Notebook: a designed minibinder on a DUF386 domain-containing protein from Fusobacterium

The target was a DUF386 domain-containing protein from Fusobacterium, possibly one domain of a longer chain. The binder was a minibinder of 63 residues, mostly helical. All structures here were modelled, and each effect on binding comes from a computed score of the interface, not from a measurement.

Target sequence: MIVGKLKDIGLYKGLSKNLDKAIDSILKEEYKKGNVGKNEIDGEKVFFNVQEIEATKDVEEALFETHKKYIDIQIVIDGVENYGVLLSDEGLEVAEPFNYENDFGLFKKSPETIFTLCPEDFIIFFTDEPHMPCLKVNEKKSIKKVVYKIEK

Starting binder sequence: MSPTEREIARLKELLRKIRNAQVMEDPGLKREPIRKLGGSTAEEADALLKEVEAELAAAEARQ

Backbone model:
């Protein structure tokens, strides 16, 4: 997991070719010009999803998720979003079996740490890192966000 | 706005809602909009998208 300011995301180039393509796209601000839905950068290897969420959630409504195929870069375009995070994926209670078709696993646990994301921030979640997105910051509100998907 | 322009605007908004639902990671946020439109699976969502795209293309050709 990497958390930082979007202006500094270029510091993390050099980990993989696909991640570099996503970072270059972010530095060019291509995510601000995308249409709602899927926006391809390199086919299924690198793309970003523009999402409009009508209401953020209470922690009690949410599950931790993991991915096995794609690395996530999470960006809030409009609004604010809380993320539940865990430092370990060990001993998580499985809520649903891993879905390989859609690349997610769901786990039942209370968050140990909560990050607040604003439009100038990013979070990178590598494969197998648990995260609980779309949490409210005080009250349930709408957000617009981007998720880069990077094939590992 | 003319009736044809209203139809095009409606179809574009419908496409936007379907595309938004398809990229949600949360199963509830994904399935609920598609269910309201009469679909219940990823295959049905894809079929619905293609139908709406075809309707939009036809409406634009009549413009």
């Amino acid at each position: 997991m990497i958390v930082g300011k979007l202006k500094d995301i270029g510091l993390y180039k050099g980990l993989s070719k696909n991640l570099d393509k996503a970072i270059d796209s972010i530095l060019k601000e291509e995510y601000k010009k995308g249409n709602v839905g899927k926006n391809e950068i390199d086919g299924e290897k690198v793309f970003f999803n523009v999402q409009e969420i009508e209401a953020t959630k209470d922690v009690e409504e949410a599950l931790f998720e993991t991915h096995k195929k794609y690395i996530d870069i999470q960006i809030v375009i409009d609004g604010v979003e809380n993320y539940g995070v865990l430092l370990s994926d060990e001993g998580l209670e499985v809520a649903e079996p891993f879905n390989y078709e859609n690349d997610f696993g769901l786990f039942k646990k209370s968050p140990e740490t909560i990050f607040t994301l604003c439009p100038e921030d990013f979070i990178i979640f590598f494969t197998d890192e648990p995260h609980m997105p779309c949490l409210k910051v005080n009250e349930k509100k709408s957000i617009k966000k981007v998720v880069y998907k990077i094939e590992k | 706005m003319s009736p044809t322009e209203r139809e095009i605007a409606r179809l574009k908004e419908l496409l936007r809602k379907i595309r938004n639902a398809q990229v949600m990671e949360d199963p509830g946020l994904k399935r609920e909009p598609i269910r309201k439109l009469g679909g219940s699976t990823a295959e049905e969502a894809d079929a619905l998208l293609k139908e709406v795209e075809a309707e939009l293309a036809a409406a634009e050709a009549r413009q």

In the starting model, the binder's helix 1 lay along a target strand running from N49 to I53, beside the loop holding V36 and G37. On that helix, R16 touched V36 and formed a salt bridge with E52. The side chain of N20 hydrogen-bonded to the backbone of E52, the backbone of V23 bonded to Q51, and M24 covered Q51 and I53. In the loop after the helix, E25 paired with K149 and bonded to H67, though the acidic E65 and D72 were close. D26 paired with K57, and P27 sat on F104 and L106. L29 on helix 2 touched I53, and E43 on helix 3 sat near E101, a like charge. Each mutant below was built on the reference, meaning the best design so far, and was compared with it.

The first mutant carried R16N, V23I and M24F, all on helix 1. Together they were predicted to be strongly harmful, so the starting design stayed the reference. R16 had paired with E52, V23 had rested on G37, K38 and N49, and M24 had covered Q51 and I53. The mutant had no trustworthy modelled placement, so its new contacts could not be read. One likely factor is that N16, being uncharged, could not replace the salt bridge to E52.

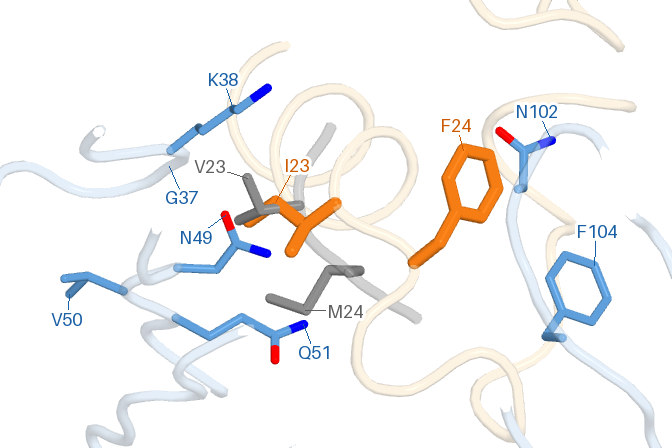
Close-up of V23I and M24F, old side chains gray, new ones orange and target residues blue, including G37, N49, Q51 and F104. These views use one predicted model apiece and draw its polar contacts as dashes; the text counts only contacts that most of the models share.

Next came R19K and V23F on helix 1, with E25K and D26N in the loop. This mutant too was predicted to be far worse than the reference, which was kept. R19 had only grazed V36 and G37, but E25 and D26 had paired with K149 and K57. The model again gave no reliable position. Losing both acidic groups beside the target's lysines probably hurt, though the four changes cannot be separated.

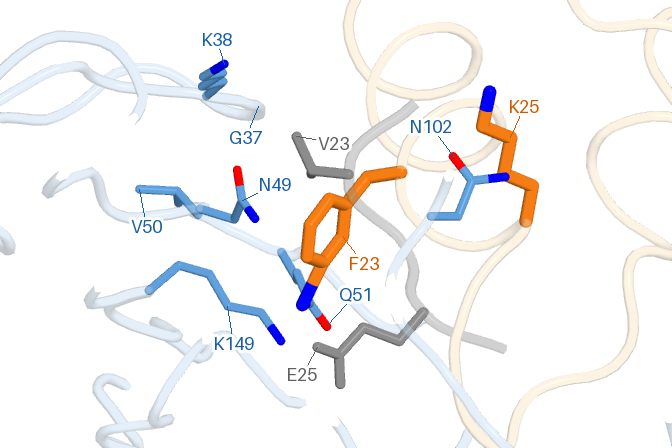
Close-up of V23F and E25K, with target residues including G37, N49, Q51, N102 and K149.

R16E, N20G and L29K followed, and the prediction was strongly harmful; the reference did not change. R16 had paired with E52, N20 had held the backbone of E52, and L29 had touched I53 from helix 2. No dependable pose came back. E16 would have brought a negative charge towards the negative E52, a plausible part of the loss.

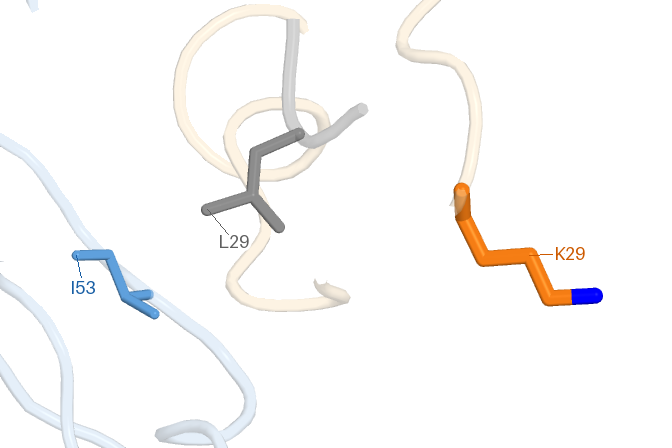
Close-up of L29K, laid onto the earlier design's pose, with target residue I53.

Another mutant combined N20K, M24S and E25R. Binding was predicted to suffer badly, and the reference stood. The changes replaced the N20 bond to E52's backbone, the M24 cover over Q51 and I53, and the E25 pairing with K149. Where the mutant would sit was unclear. Serine is smaller and more polar than methionine, so it probably covered I53 less well.

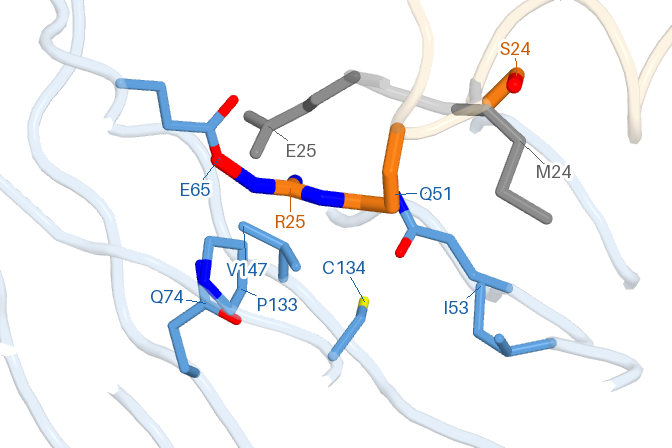
Close-up of M24S and E25R, with target residues including Q51, I53, E65 and C134.

The mutant with N20L, M24S, E25Y and D26K was likewise predicted to be very harmful, and it was not carried forward. It altered the same helix 1 contacts with E52, Q51 and I53, plus both acidic loop residues facing K149 and K57. Its modelled position could not be trusted. A leucine side chain cannot hydrogen-bond, so L20 could not have kept N20's hold on E52's backbone, which may have contributed.

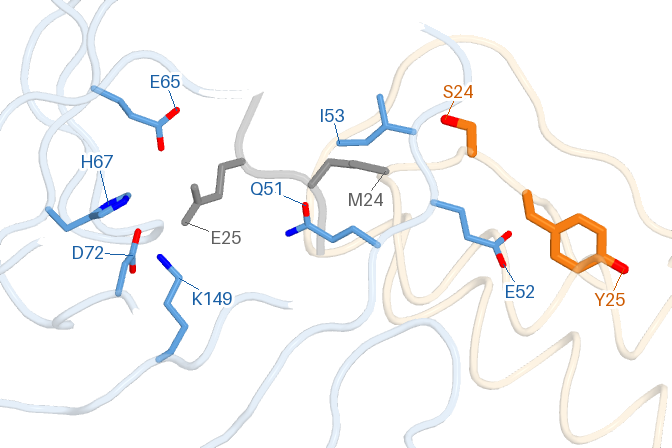
Close-up of M24S and E25Y, laid onto the earlier design's pose, with target residues including Q51, I53, E65, H67 and K149.

R19M, V23G and E25M were tried together. They were predicted to be strongly harmful, leaving the reference as it was. R19 had made only slight contact with V36 and G37, V23 had lain against G37, K38 and N49, and E25 had paired with K149. The mutant's placement was too uncertain to show what replaced them. Methionine carries no charge, so M25 probably left K149 without its partner.

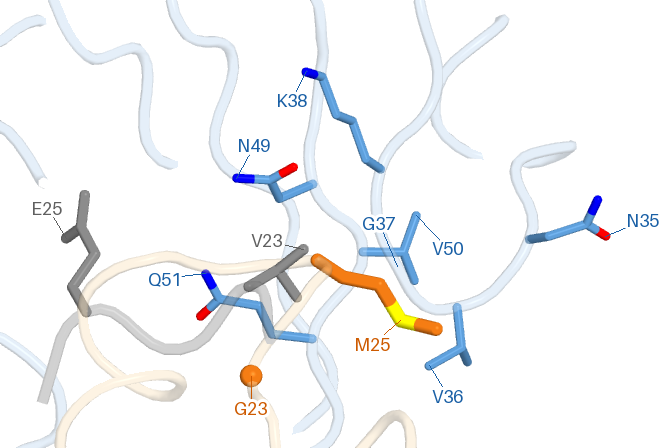
Close-up of V23G and E25M, laid onto the earlier design's pose, with target residues including V36, G37, N49 and Q51.

The next mutant held L14R and V23S on helix 1 and G28A at the start of helix 2. It was predicted to be helpful, by a plain margin, and became the new reference. Neither R14 nor A28 had a steady target contact, as was true of the residues they replaced. S23 gave up K38 but stayed against G37 and N49, and its backbone now bonded to N49 as well as Q51. E43 was no longer close to E101. A small polar residue may suit this polar stretch of strand, but no mutant tested S23 alone.

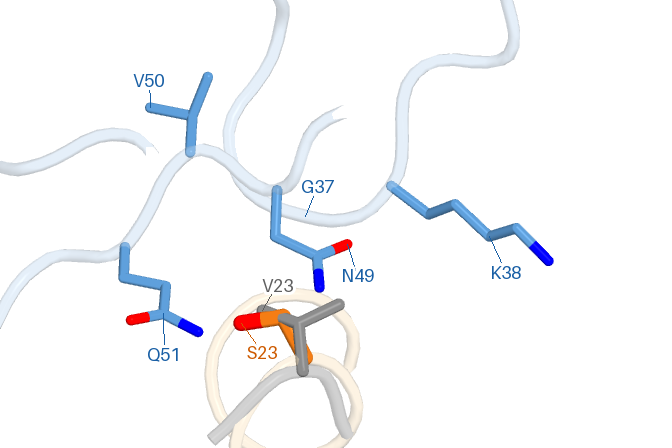
Close-up of V23S, with target residues G37, K38, N49, V50 and Q51.

On that design, R16A, R19K and E25K were introduced. The prediction was strongly harmful, so the reference held. R16 still paired with E52 there, R19 still grazed V36 and G37, and E25 still paired with K149 near E65 and D72. The mutant could not be placed with confidence. Alanine is short and uncharged, so A16 could not have kept the salt bridge to E52, a probable factor.

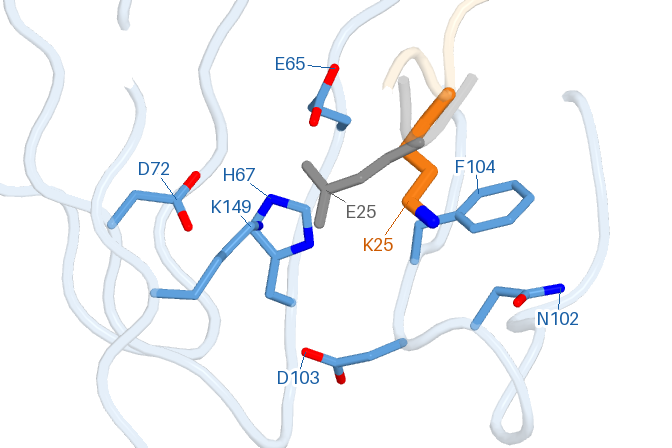
Close-up of E25K, with target residues including E65, D72, N102, F104 and K149.

R16A also appeared with N20H, S23A and E25L. This set was predicted to be far more harmful than harmless, and the reference remained. The four positions had supplied the pairing with E52, the bond to its backbone, the backbone bonds to N49 and Q51, and the pairing with K149. No reliable pose showed which survived. With A16 and L25 both uncharged, two salt bridges were probably lost together.

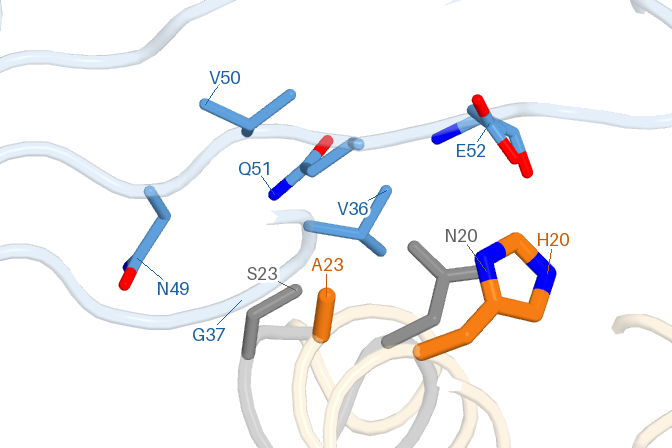
Close-up of N20H and S23A, with target residues including V36, G37, N49, Q51 and E52.

Then E25K and P27T in the first loop, K30F on helix 2 and T41S in the second loop were combined. The mutant was predicted to be very helpful, a large gain, and became the reference. K25 now lightly touched N102 and F104. T27 gave up P27's contact with F104 and hydrogen-bonded to E65. Neighboring D26 now lay against H67 and paired with K149, though close to the acidic D72. F30 and S41 had no steady contact. A likely reason is that K149 kept an acidic partner while E25's negative charge left the neighborhood of E65 and D72; the share of each change is unknown.

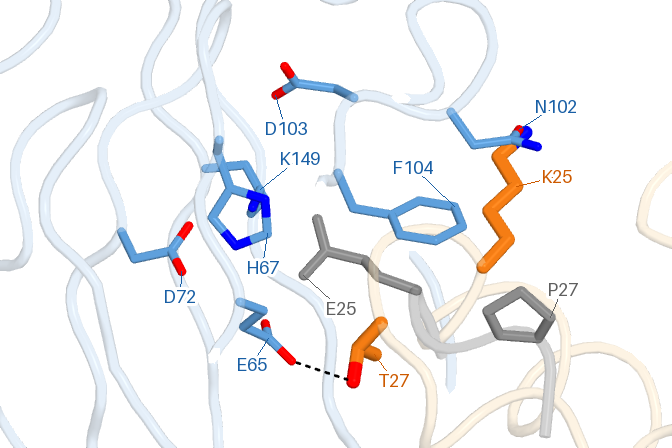
Close-up of E25K and P27T, with target residues including E65, H67, D72, N102, F104 and K149.

R16Q, R19K and D26E were put on this design. They were predicted to be strongly harmful, and the reference was kept. Q16 still touched V36 but lost the salt bridge to E52. K19 grazed V36 and G37 just as R19 had. E26 lay against K149 without a salt bridge and no longer reached H67. Losing two charge pairs at once probably explains much of the drop.

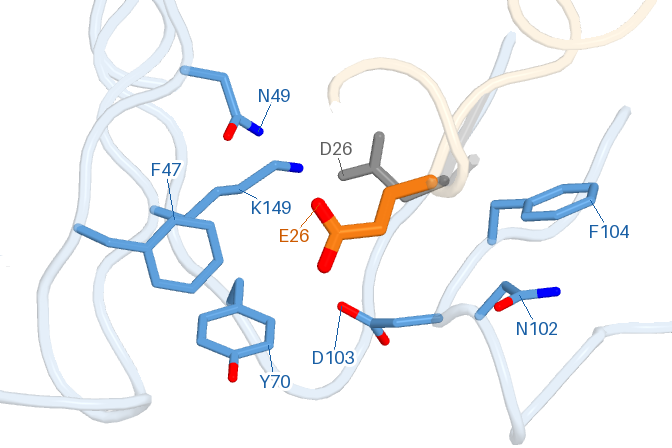
Close-up of D26E, with target residues including N49, Y70, N102, F104 and K149.

A mutant with R19H, D26S and A28G was predicted to be greatly harmful, and the reference went unchanged. H19 made the same faint contact with V36 and G37. S26 kept a hydrogen bond to K149 but not the salt bridge or the contact with H67. A28 had rested on L106, while G28 only brushed F104. An uncharged serine probably held K149 less strongly than aspartate did.

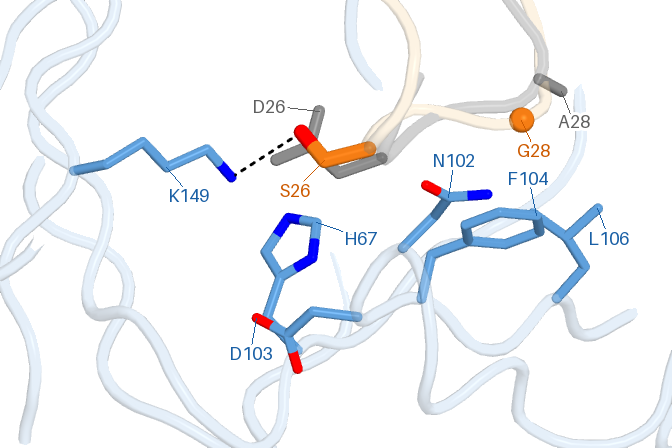
Close-up of D26S and A28G, with target residues including H67, F104, L106 and K149.

N20D, K25R and L29I came next, and they too were predicted to be strongly harmful, so they were dropped. D20 kept N20's contacts with V36 and E52 and its bond to E52's backbone, but its negative charge now sat near E52. R25 lay against N102, and I29 kept L29's contacts with K57 and C134. F30 gained I53 and C134, and A28's backbone bonded to E65, while K36 on helix 2 lost its salt bridge with E54. Repulsion between D20 and E52 is a plausible cause that the new contacts did not offset.

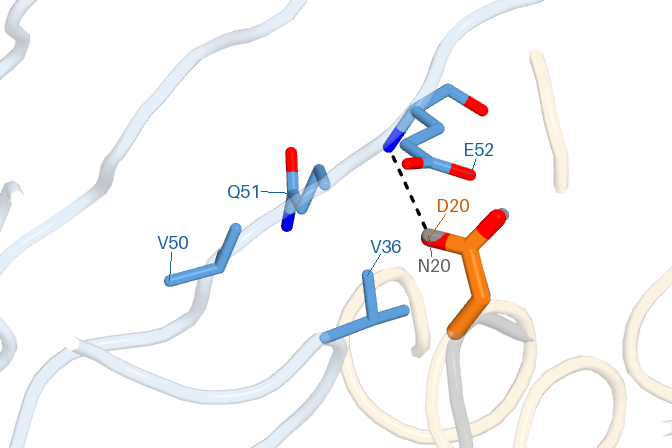
Close-up of N20D, with target residues V36, V50, Q51 and E52.

S23H, D26Y, R31K and K36V formed another mutant. It was predicted to be severely harmful, and the reference stayed in place. S23 had bonded through its backbone to N49 and Q51, D26 had paired with K149, and on helix 2, R31 had paired with E96 and K36 with E54. The mutant's pose was unreliable. Tyrosine is uncharged, so Y26 could not have replaced the salt bridge to K149, which probably mattered.

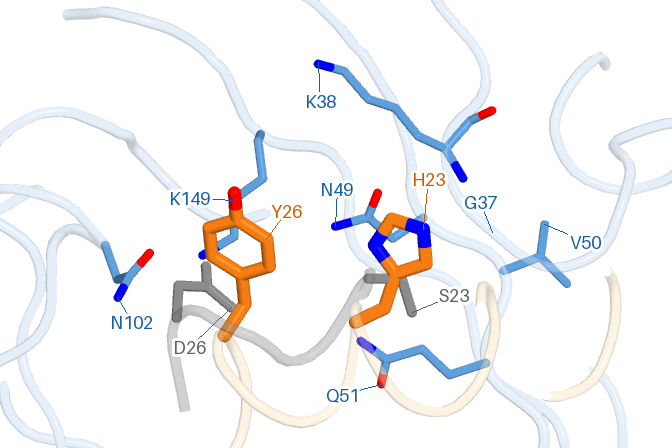
Close-up of S23H and D26Y, with target residues including G37, N49, Q51, N102 and K149.

G39L and S40K, in the loop between helices 2 and 3, were joined by L49E on helix 3. Together they were predicted to be helpful, again by a plain margin, and were carried forward as the reference. None of the three positions had a steady target contact before or after. The one listed difference was that K25 settled more firmly against N102. The contacts do not explain the gain.

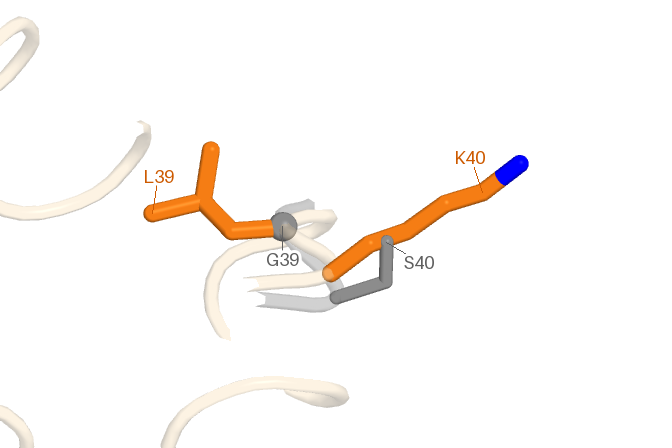
Close-up of G39L and S40K, with no target residue close enough to be drawn.

One more mutant carried R16K on helix 1, E32D and K36H on helix 2, and E43K on helix 3. It was predicted to be harmless, with no clear change, and the reference was retained. K16 kept both the contact with V36 and the salt bridge to E52. E32 had sat near the like-charged E54, and D32 made no steady contact. H36 only brushed E54, losing K36's salt bridge, and K43 lightly touched E101. Lysine probably stood in for arginine at 16 because both are positively charged.

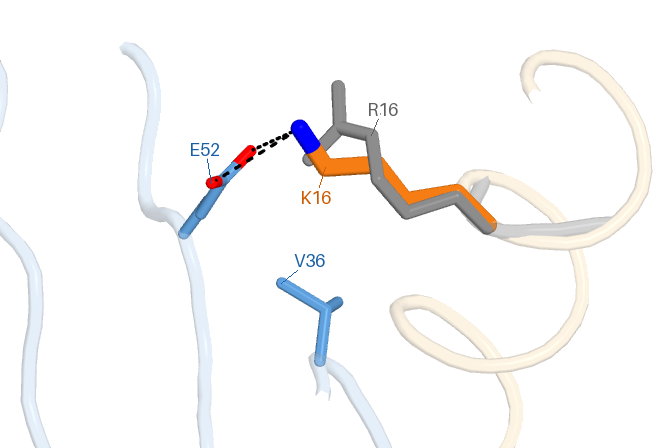
Close-up of R16K, with target residues V36 and E52.

The best design overall was therefore the mutant that added G39L, S40K and L49E. Against the start it also carried L14R, V23S, E25K, P27T, G28A, K30F and T41S. It was predicted to bind far better than the start, with a confidently modelled interface.

Final binder sequence: MSPTEREIARLKERLRKIRNAQSMKDTALFREPIRKLGLKSAEEADALEKEVEAELAAAEARQ

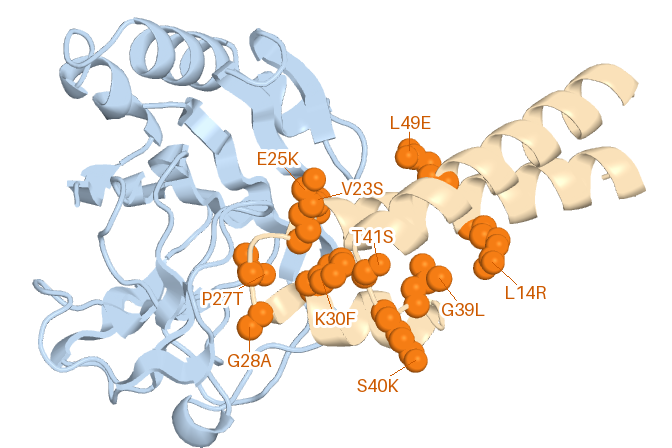
The whole final complex, target pale blue and binder pale orange, with the side chains that differ from the start as orange spheres.

For this target, the predictions favored a binder whose first helix runs along the strand from N49 to E52. Position 16 wanted a positive charge for E52: arginine and lysine kept that pairing, while every set with N, E, A or Q there fared far worse. Position 20 favored asparagine, whose side chain held E52's backbone; G, K, L, H and D all came in strongly harmful sets. At 23, serine appeared in a helpful set, and I, F, G, A and H only in harmful ones. M24 was best left alone, since both F and S came in harmful sets.

In the loop, position 26 favored aspartate to pair with K149, and even glutamate came in a harmful set. Lysine at 25 depended on its surroundings: it came in two harmful sets, then in a very helpful one where T27 bonded to E65 and D26 took over K149. On helix 2, the modelled contacts favored a small alanine at 28 beside L106, leucine at 29 by K57 and C134, and R31 paired with E96, though changes there were never tested alone. K36 paired with E54, but losing that bridge was harmless in one set. The things to avoid were negative charge facing E52, uncharged residues at 16 or 26, and reading a combined result as proof about any single change.